# Designing a nanobody against quinoa S-protein homolog 1-like

Target, S-protein homolog 1-like from Chenopodium quinoa: MGWSFLPGQYSVEVVNGLATMDILDIHCKKSGFKSKDLEISHIPGNGNYSWTFNTSIVKSMSYECNLTWPNHGHLSFTAFEDNKIFVDDYCGGRHCSWKATDSGIYLYNIKHRNFTFVTTWYKYLYTEVSCKLGNYY

Starting nanobody, numbered sequentially along the chain: QVQLVESGGGLVQPGGSLRLSCVASGFTSNIFSDNWFRQAPGKEREFVAGVTSGNGRTYYADSVKGRFTVSRDDAKNTVYLQMNSLKPEDTGVYYCKRSGLTPSERLWGQGTQVTVSS

Co-folded model of the target and the binder:
């Protein structure tokens, strides 16, 4: 990679913006050097889940997260990468904000002051309540 | 379902030009980077050039700056590498790779051979 990178303190937040106000489950893991499991947490409607960490030029790391929207679906995303593209172009700063919505998850770009769509939910083929062969996605 | 298909490689004399294309299909994210890598025989793959989806920022390895131009056609979901002033050391297999913020499939194209020789 030919990009330059500035180490320092960063934060990530994931906002539950579901119109339904359903609780989301989030499970994030730090990957790379000295990996760490942040364990499952719950994000109430209009709530958030956030953490602060430091990066360095000699340690490669990322945070990989899964969101589960009970009875609807799940999605996975790279919440942070310690490289110039993520920090400068995708996040646009040091405080990266993600927003989960009914349509999927978005990343706020601080420099552009807008949200960019990242991925949609992988929806279940049928509901557990009915225990029937239902609609597929 | 997701797919990257490269084309445009070939044999060219020193000082010549080639344009590589990489067509992406099946991807739904609006945030990603499309990158070109190359691999000479007996060497590891090395980064050549890349372009981001949002602001269209481009990045180049020092060895190709001023000679190569990467660009993207969003309507065709295609990334291009325009290679000018080619040198024998540019010889290798050129690969396209999309990097994004979902658990990436480690998706590389099959590669396209570029040979620069007199």

All structures and binding outcomes here are computed predictions, and none has been measured.

## Y59W

Is the Y59W mutant predicted to improve on the starting design, our first reference?

Result: No, it is a step backward. In the reference, Tyr59 in the binder's CDR2 rests against target Ile85 and hydrogen-bonds to Asp89, both on a helix. With tryptophan, no reliable binding arrangement emerges. The broad, rigid indole may be hard to accommodate beside this helix.

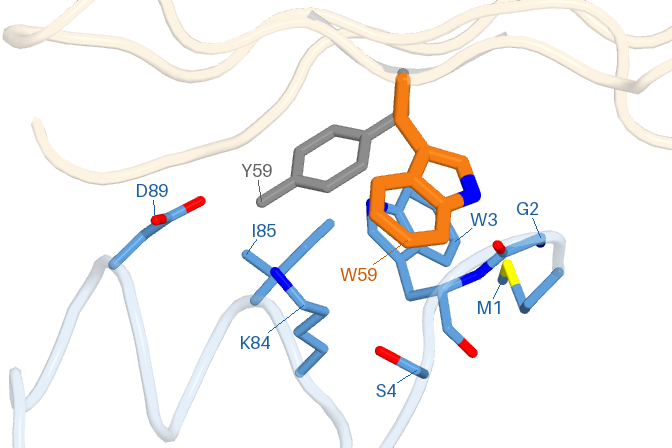
Y59W is laid onto the earlier design's pose near target Ile85 and Asp89, with the old side chain gray, the new one orange and target residues blue. The close-ups each come from a single predicted structure, whose polar contacts are dashed; some don't hold up in repeat predictions, and the text doesn't count them.

## T52K

Should I expect T52K to leave binding intact, or change it?

Result: Expect a change for the worse. The binder's Thr52, in CDR2, only grazes target Ile85 and Asp89, and the lysine mutant cannot be placed with confidence. Lysine might seem a natural partner for aspartate, but a charge next to the nonpolar Ile85 may lose more hydration than it can repay.

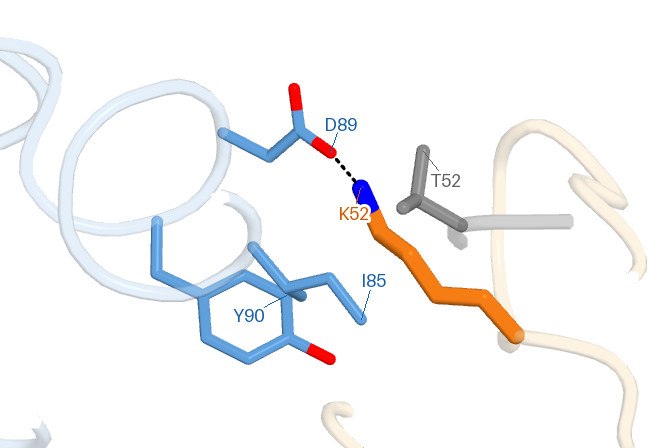
T52K is shown near target Ile85, Asp89 and Tyr90.

## G54I

Which direction does predicted affinity move with G54I?

Result: Sharply upward. Gly54 in the binder's CDR2 has no side chain and makes no lasting contact. Isoleucine reaches Tyr90 on the target's helix and Thr116 on a strand, probably covering surface that glycine leaves exposed. An aromatic ring is a good partner for such a branched hydrocarbon. This mutant becomes the reference.

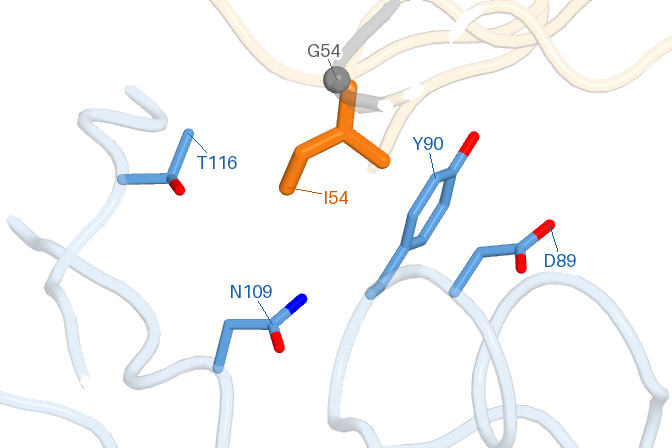
G54I is shown with target Asp89, Tyr90, Asn109 and Thr116.

## F32V

Is the F32V mutant predicted to bind more tightly than the reference?

Result: No; modelled binding is much weaker. The binder's Phe32, in CDR1, hydrogen-bonds through its backbone to target Tyr90, while the valine mutant has no dependable pose. Valine has the same backbone atoms, so that contact alone does not explain the loss. The ring may help hold the loop in shape.

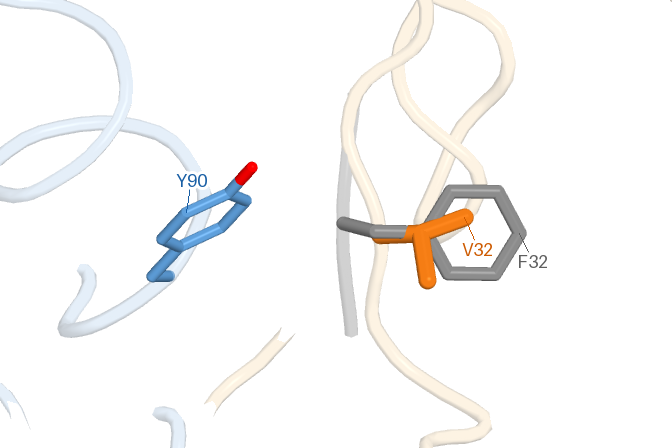
F32V is laid onto the earlier design's pose beside target Tyr90.

## S29T

Good or bad for predicted binding: S29T?

Result: Very bad. Ser29 in the binder's CDR1 nestles against target Val118 and hydrogen-bonds to its backbone. Threonine keeps a hydroxyl, yet loses the bond and only brushes Val118. Next door, binder Asn30 loses its backbone bond to target Phe117, and a new contact between binder Leu101 and Val118 does not compensate. One extra methyl group seems enough to nudge the loop off this strand.

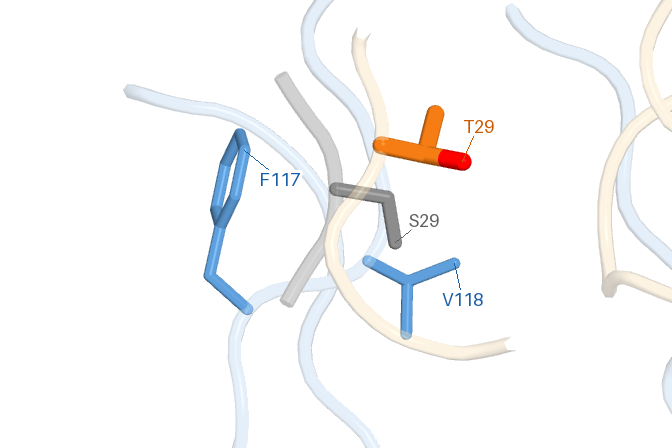
S29T is shown beside target Phe117 and Val118.

## S29F and S104L

Is the mutant with S29F and S104L predicted to be an improvement on the reference?

Result: No, it is a large step backward, with no trustworthy pose. Phenylalanine removes the hydroxyl that binder Ser29 offers to target Val118 and adds considerable bulk. Leucine replaces Ser104 in CDR3, which only skims target Tyr122. The swaps cannot be separated, though the threonine mutant makes crowding at position 29 a plausible cause.

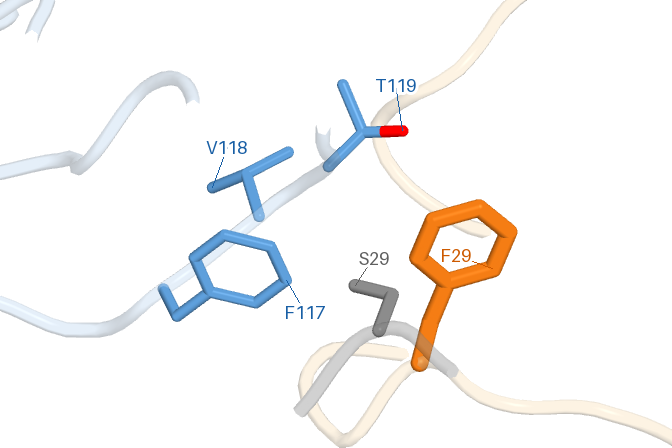
The S29F swap is shown near target Phe117, Val118 and Thr119.

## R106S

Should I expect R106S to preserve binding, or alter it?

Result: Expect it to alter binding, much for the worse. Arg106 in the binder's CDR3 hydrogen-bonds to Thr78 on a target strand, and without it the predicted complex becomes uncertain. Serine is probably too short to reach, and it offers no positive charge to the nearby target Glu64 and Glu81.

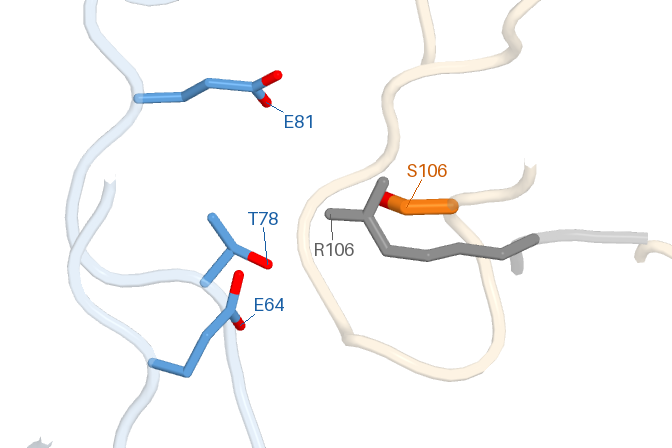
R106S is shown with target Glu64, Thr78 and Glu81.

## S29I

Which way does computed affinity go with S29I?

Result: Steeply downward, and no convincing pose remains. Isoleucine could in principle pack well against target Val118, but its side chain cannot make the hydrogen bond of the binder's Ser29. Together, threonine, phenylalanine and isoleucine suggest that this spot has room only for something small.

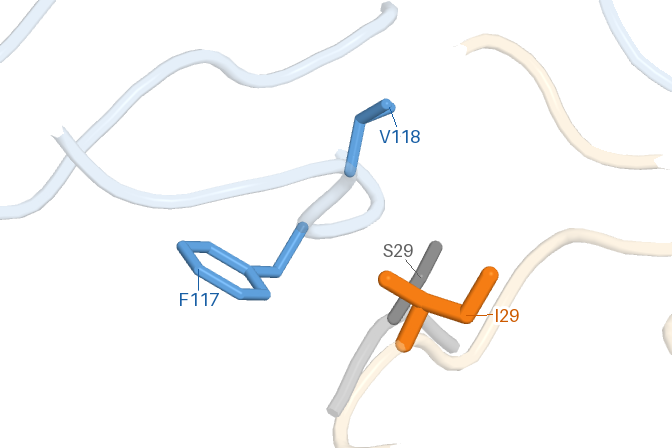
S29I is shown beside target Phe117 and Val118.

## R106Q

Does the R106Q mutant bind more tightly than the reference in the prediction?

Result: No; predicted binding is far weaker. The binder's Arg106 bonds to target Thr78, whereas the glutamine mutant finds no reliable placement. Glutamine is longer than serine and can donate hydrogen bonds, so polarity alone appears insufficient. Arginine's full reach, its charge or both probably matter.

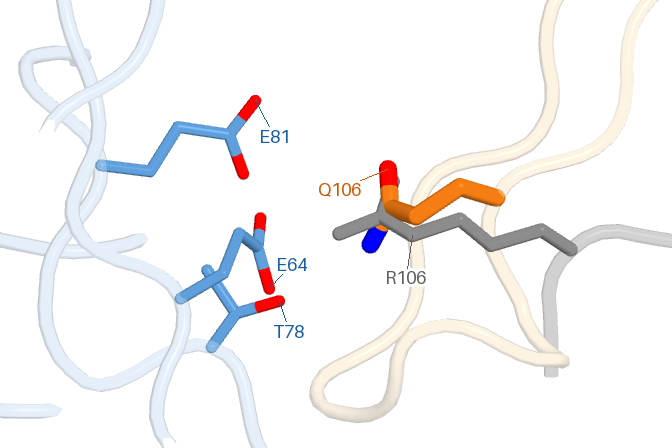
R106Q is shown with target Glu64, Thr78 and Glu81.

## S33Y and I54P

Good or bad for modelled binding: S33Y with I54P?

Result: Bad. In the binder's CDR1, Tyr33 keeps serine's backbone bond to target Tyr90 and adds packing against Ile85 and Tyr90. Pro54, however, gives up isoleucine's hold on Tyr90 and Thr116. Elsewhere, binder Thr52 gains a hydrogen bond to target Asp89 and binder Leu101 meets Val118, but the Asn30 backbone bond to target Phe117 disappears. Losing Ile54 is a likely cost, given its earlier benefit, although neither swap is tested alone.

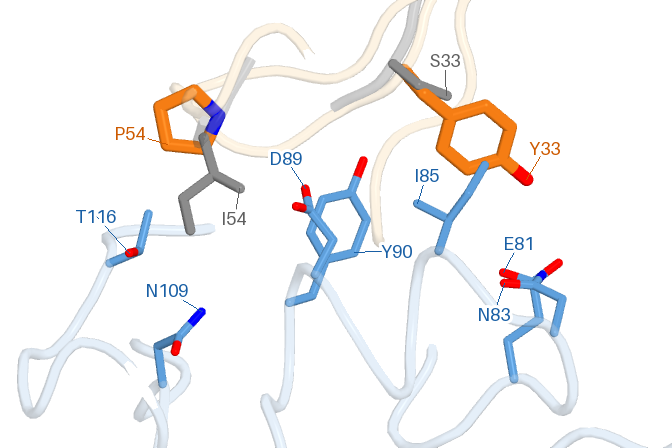
S33Y and I54P are shown with target Ile85, Asp89, Tyr90 and Thr116.

## T28I

Is the T28I mutant predicted to be an improvement on the reference?

Result: Yes, an improvement. Thr28 in the binder's CDR1 makes only glancing contact with target Phe117. Isoleucine settles against that residue and against Thr120 in the adjoining loop. It keeps threonine's branched shape while exchanging the hydroxyl for more hydrocarbon, which likely suits the aromatic neighbor. This mutant, carrying G54I and T28I, is the new reference.

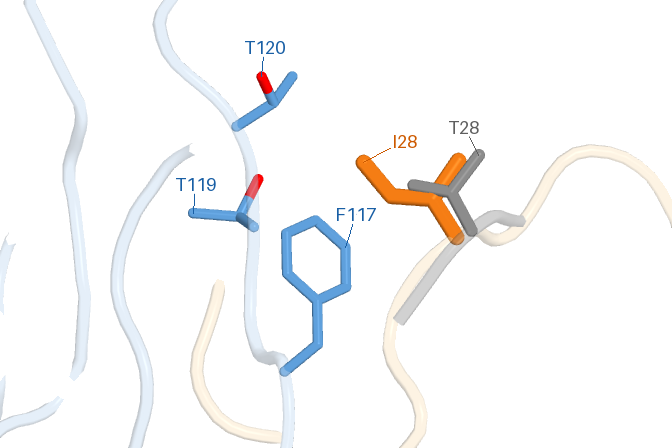
T28I is shown with target Phe117, Thr119 and Thr120.

## E105G

Should I expect binding to stay the same with E105G, or change?

Result: Expect a large change for the worse. Neither glutamate nor glycine at this CDR3 position of the binder touches the target consistently, so the contacts offer no explanation. Glycine may loosen the loop that presents Leu101 and Arg106.

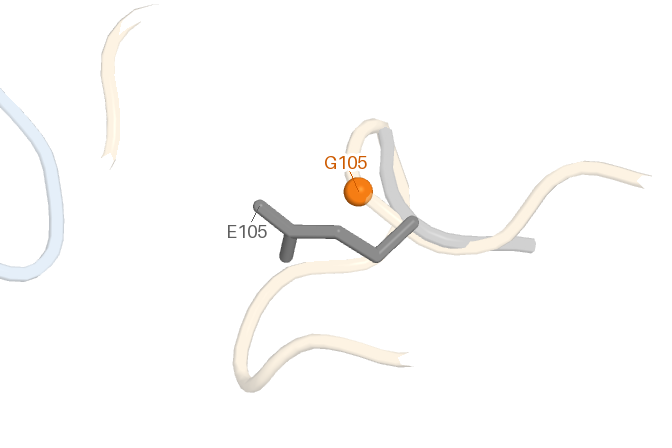
E105G is shown with no target residue close enough to be drawn.

## T52L and Y59R

Which direction does predicted affinity move with T52L and Y59R?

Result: Upward. In the current reference, binder Thr52 lies against target Ile85, and Leu52 extends that contact to Asp89. Binder Tyr59 now touches target Met1 and Ile85, of which Arg59 keeps only Ile85. Binder Ile54 shifts from target Thr116 to Asp89, while binder Ile31 picks up Thr116.

Leucine may fill the space beside the helix without lysine's charge, and arginine's flexible stem may fit where tryptophan's ring does not. Neither swap can take the credit alone, and both join the reference.

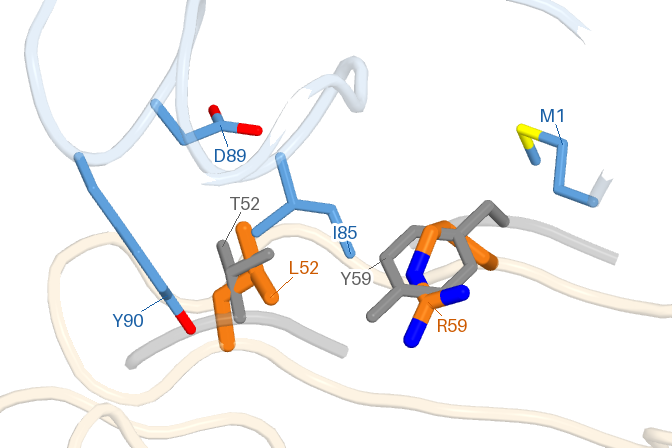
T52L and Y59R are shown with target Met1, Ile85, Asp89 and Tyr90.

## S33N and T102S

Is the mutant with S33N and T102S predicted to bind more tightly than the reference?

Result: No; computed binding is weaker. The binder's Asn33 retains the backbone bond to target Tyr90. In CDR3, Ser102 still touches target Thr119, as threonine does, and adds a hydrogen bond to the backbone of target Ser76. Binder Ser104 also gains one to target Tyr122. These contacts do not explain the decline, nor single out either swap. Extra hydrogen bonds need not help, since they often just replace bonds to water.

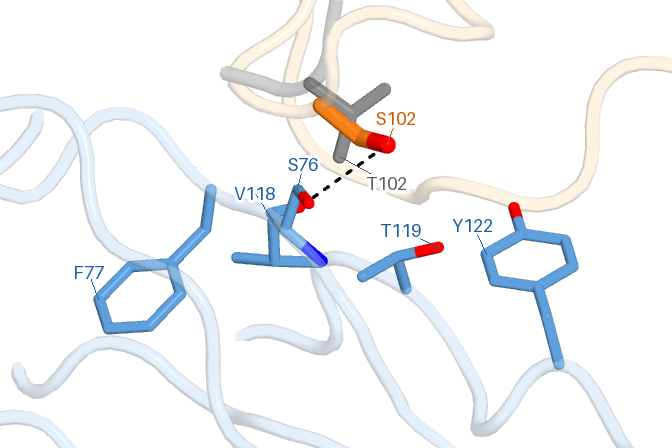
The T102S swap is shown with target Ser76, Thr119 and Tyr122.

## L101V

Good or bad for predicted binding: L101V?

Result: Decidedly bad. Leu101 in the binder's CDR3 packs among target Thr78, Phe86, Tyr90 and Trp98, and forms a backbone-to-backbone hydrogen bond with Thr78. Valine keeps that bond and the aromatic neighbors but no longer packs against Thr78.

CDR1 also rearranges. Ile28 loses target Phe117 and Thr119, and Ser29 loses its packing on Val118. Asn30 gains contacts with target Phe117 and Val118, and Ile31 reaches target Leu107. The shorter valine probably underfills the pocket and changes how the whole binder sits.

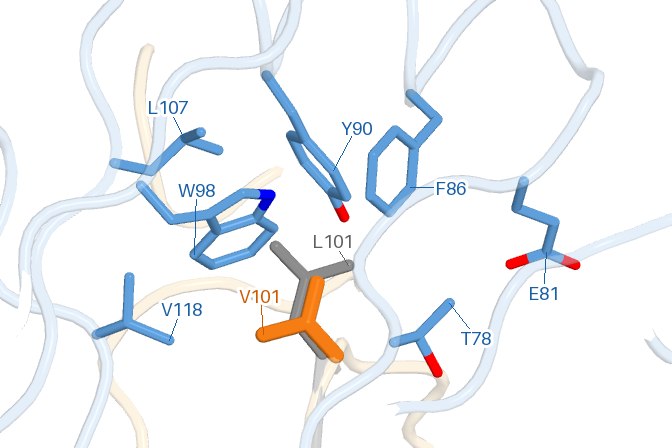
L101V is shown with target Thr78, Phe86, Tyr90 and Trp98.

## The final design

The best design overall carries T28I, T52L, G54I and Y59R. It is predicted to bind far better than the start, with a confidently modelled interface.

Final sequence: QVQLVESGGGLVQPGGSLRLSCVASGFISNIFSDNWFRQAPGKEREFVAGVLSINGRTRYADSVKGRFTVSRDDAKNTVYLQMNSLKPEDTGVYYCKRSGLTPSERLWGQGTQVTVSS

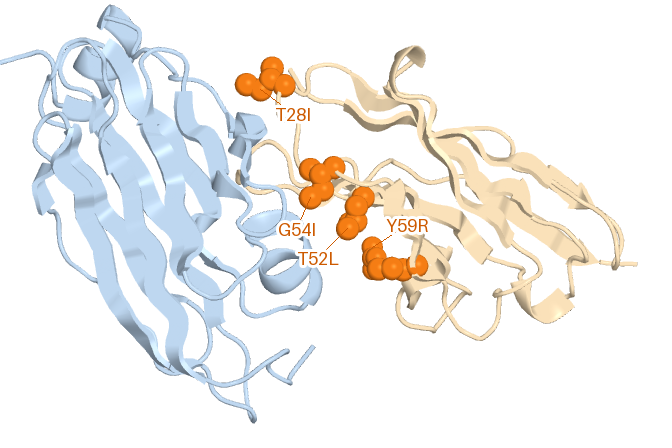
The whole final complex shows the target in pale blue and the binder in pale orange, with side chains that differ from the start as orange spheres.

## What does this target want from a binder?

The predictions favor a leucine at binder position 101, filling the pocket formed by target Thr78, Phe86, Tyr90 and Trp98. They also favor the long, positive Arg106, which in the final design hydrogen-bonds to target Thr78 and forms a salt bridge with Glu64.

Along the target strand from Thr116 to Thr119, they favor a small serine at binder position 29, flanked by nonpolar Ile28 and Ile31, with Asn30 pairing its backbone to target Phe117.

At the target's helix, they favor isoleucine at binder position 54 and the combination of Leu52 and Arg59, which together cover Ile85, Asp89 and Tyr90. Binder Asn55 and Arg57 supply polar partners for Asp89, while the backbones of Phe32 and Ser33 bond to Tyr90.

The predictions argue against enlarging the binder's Ser29, shortening Leu101 or Arg106, and placing lysine at 52 or tryptophan at 59. They also discourage shrinking Phe32 or Glu105, whose side chains may support the binding loops without gripping the target themselves.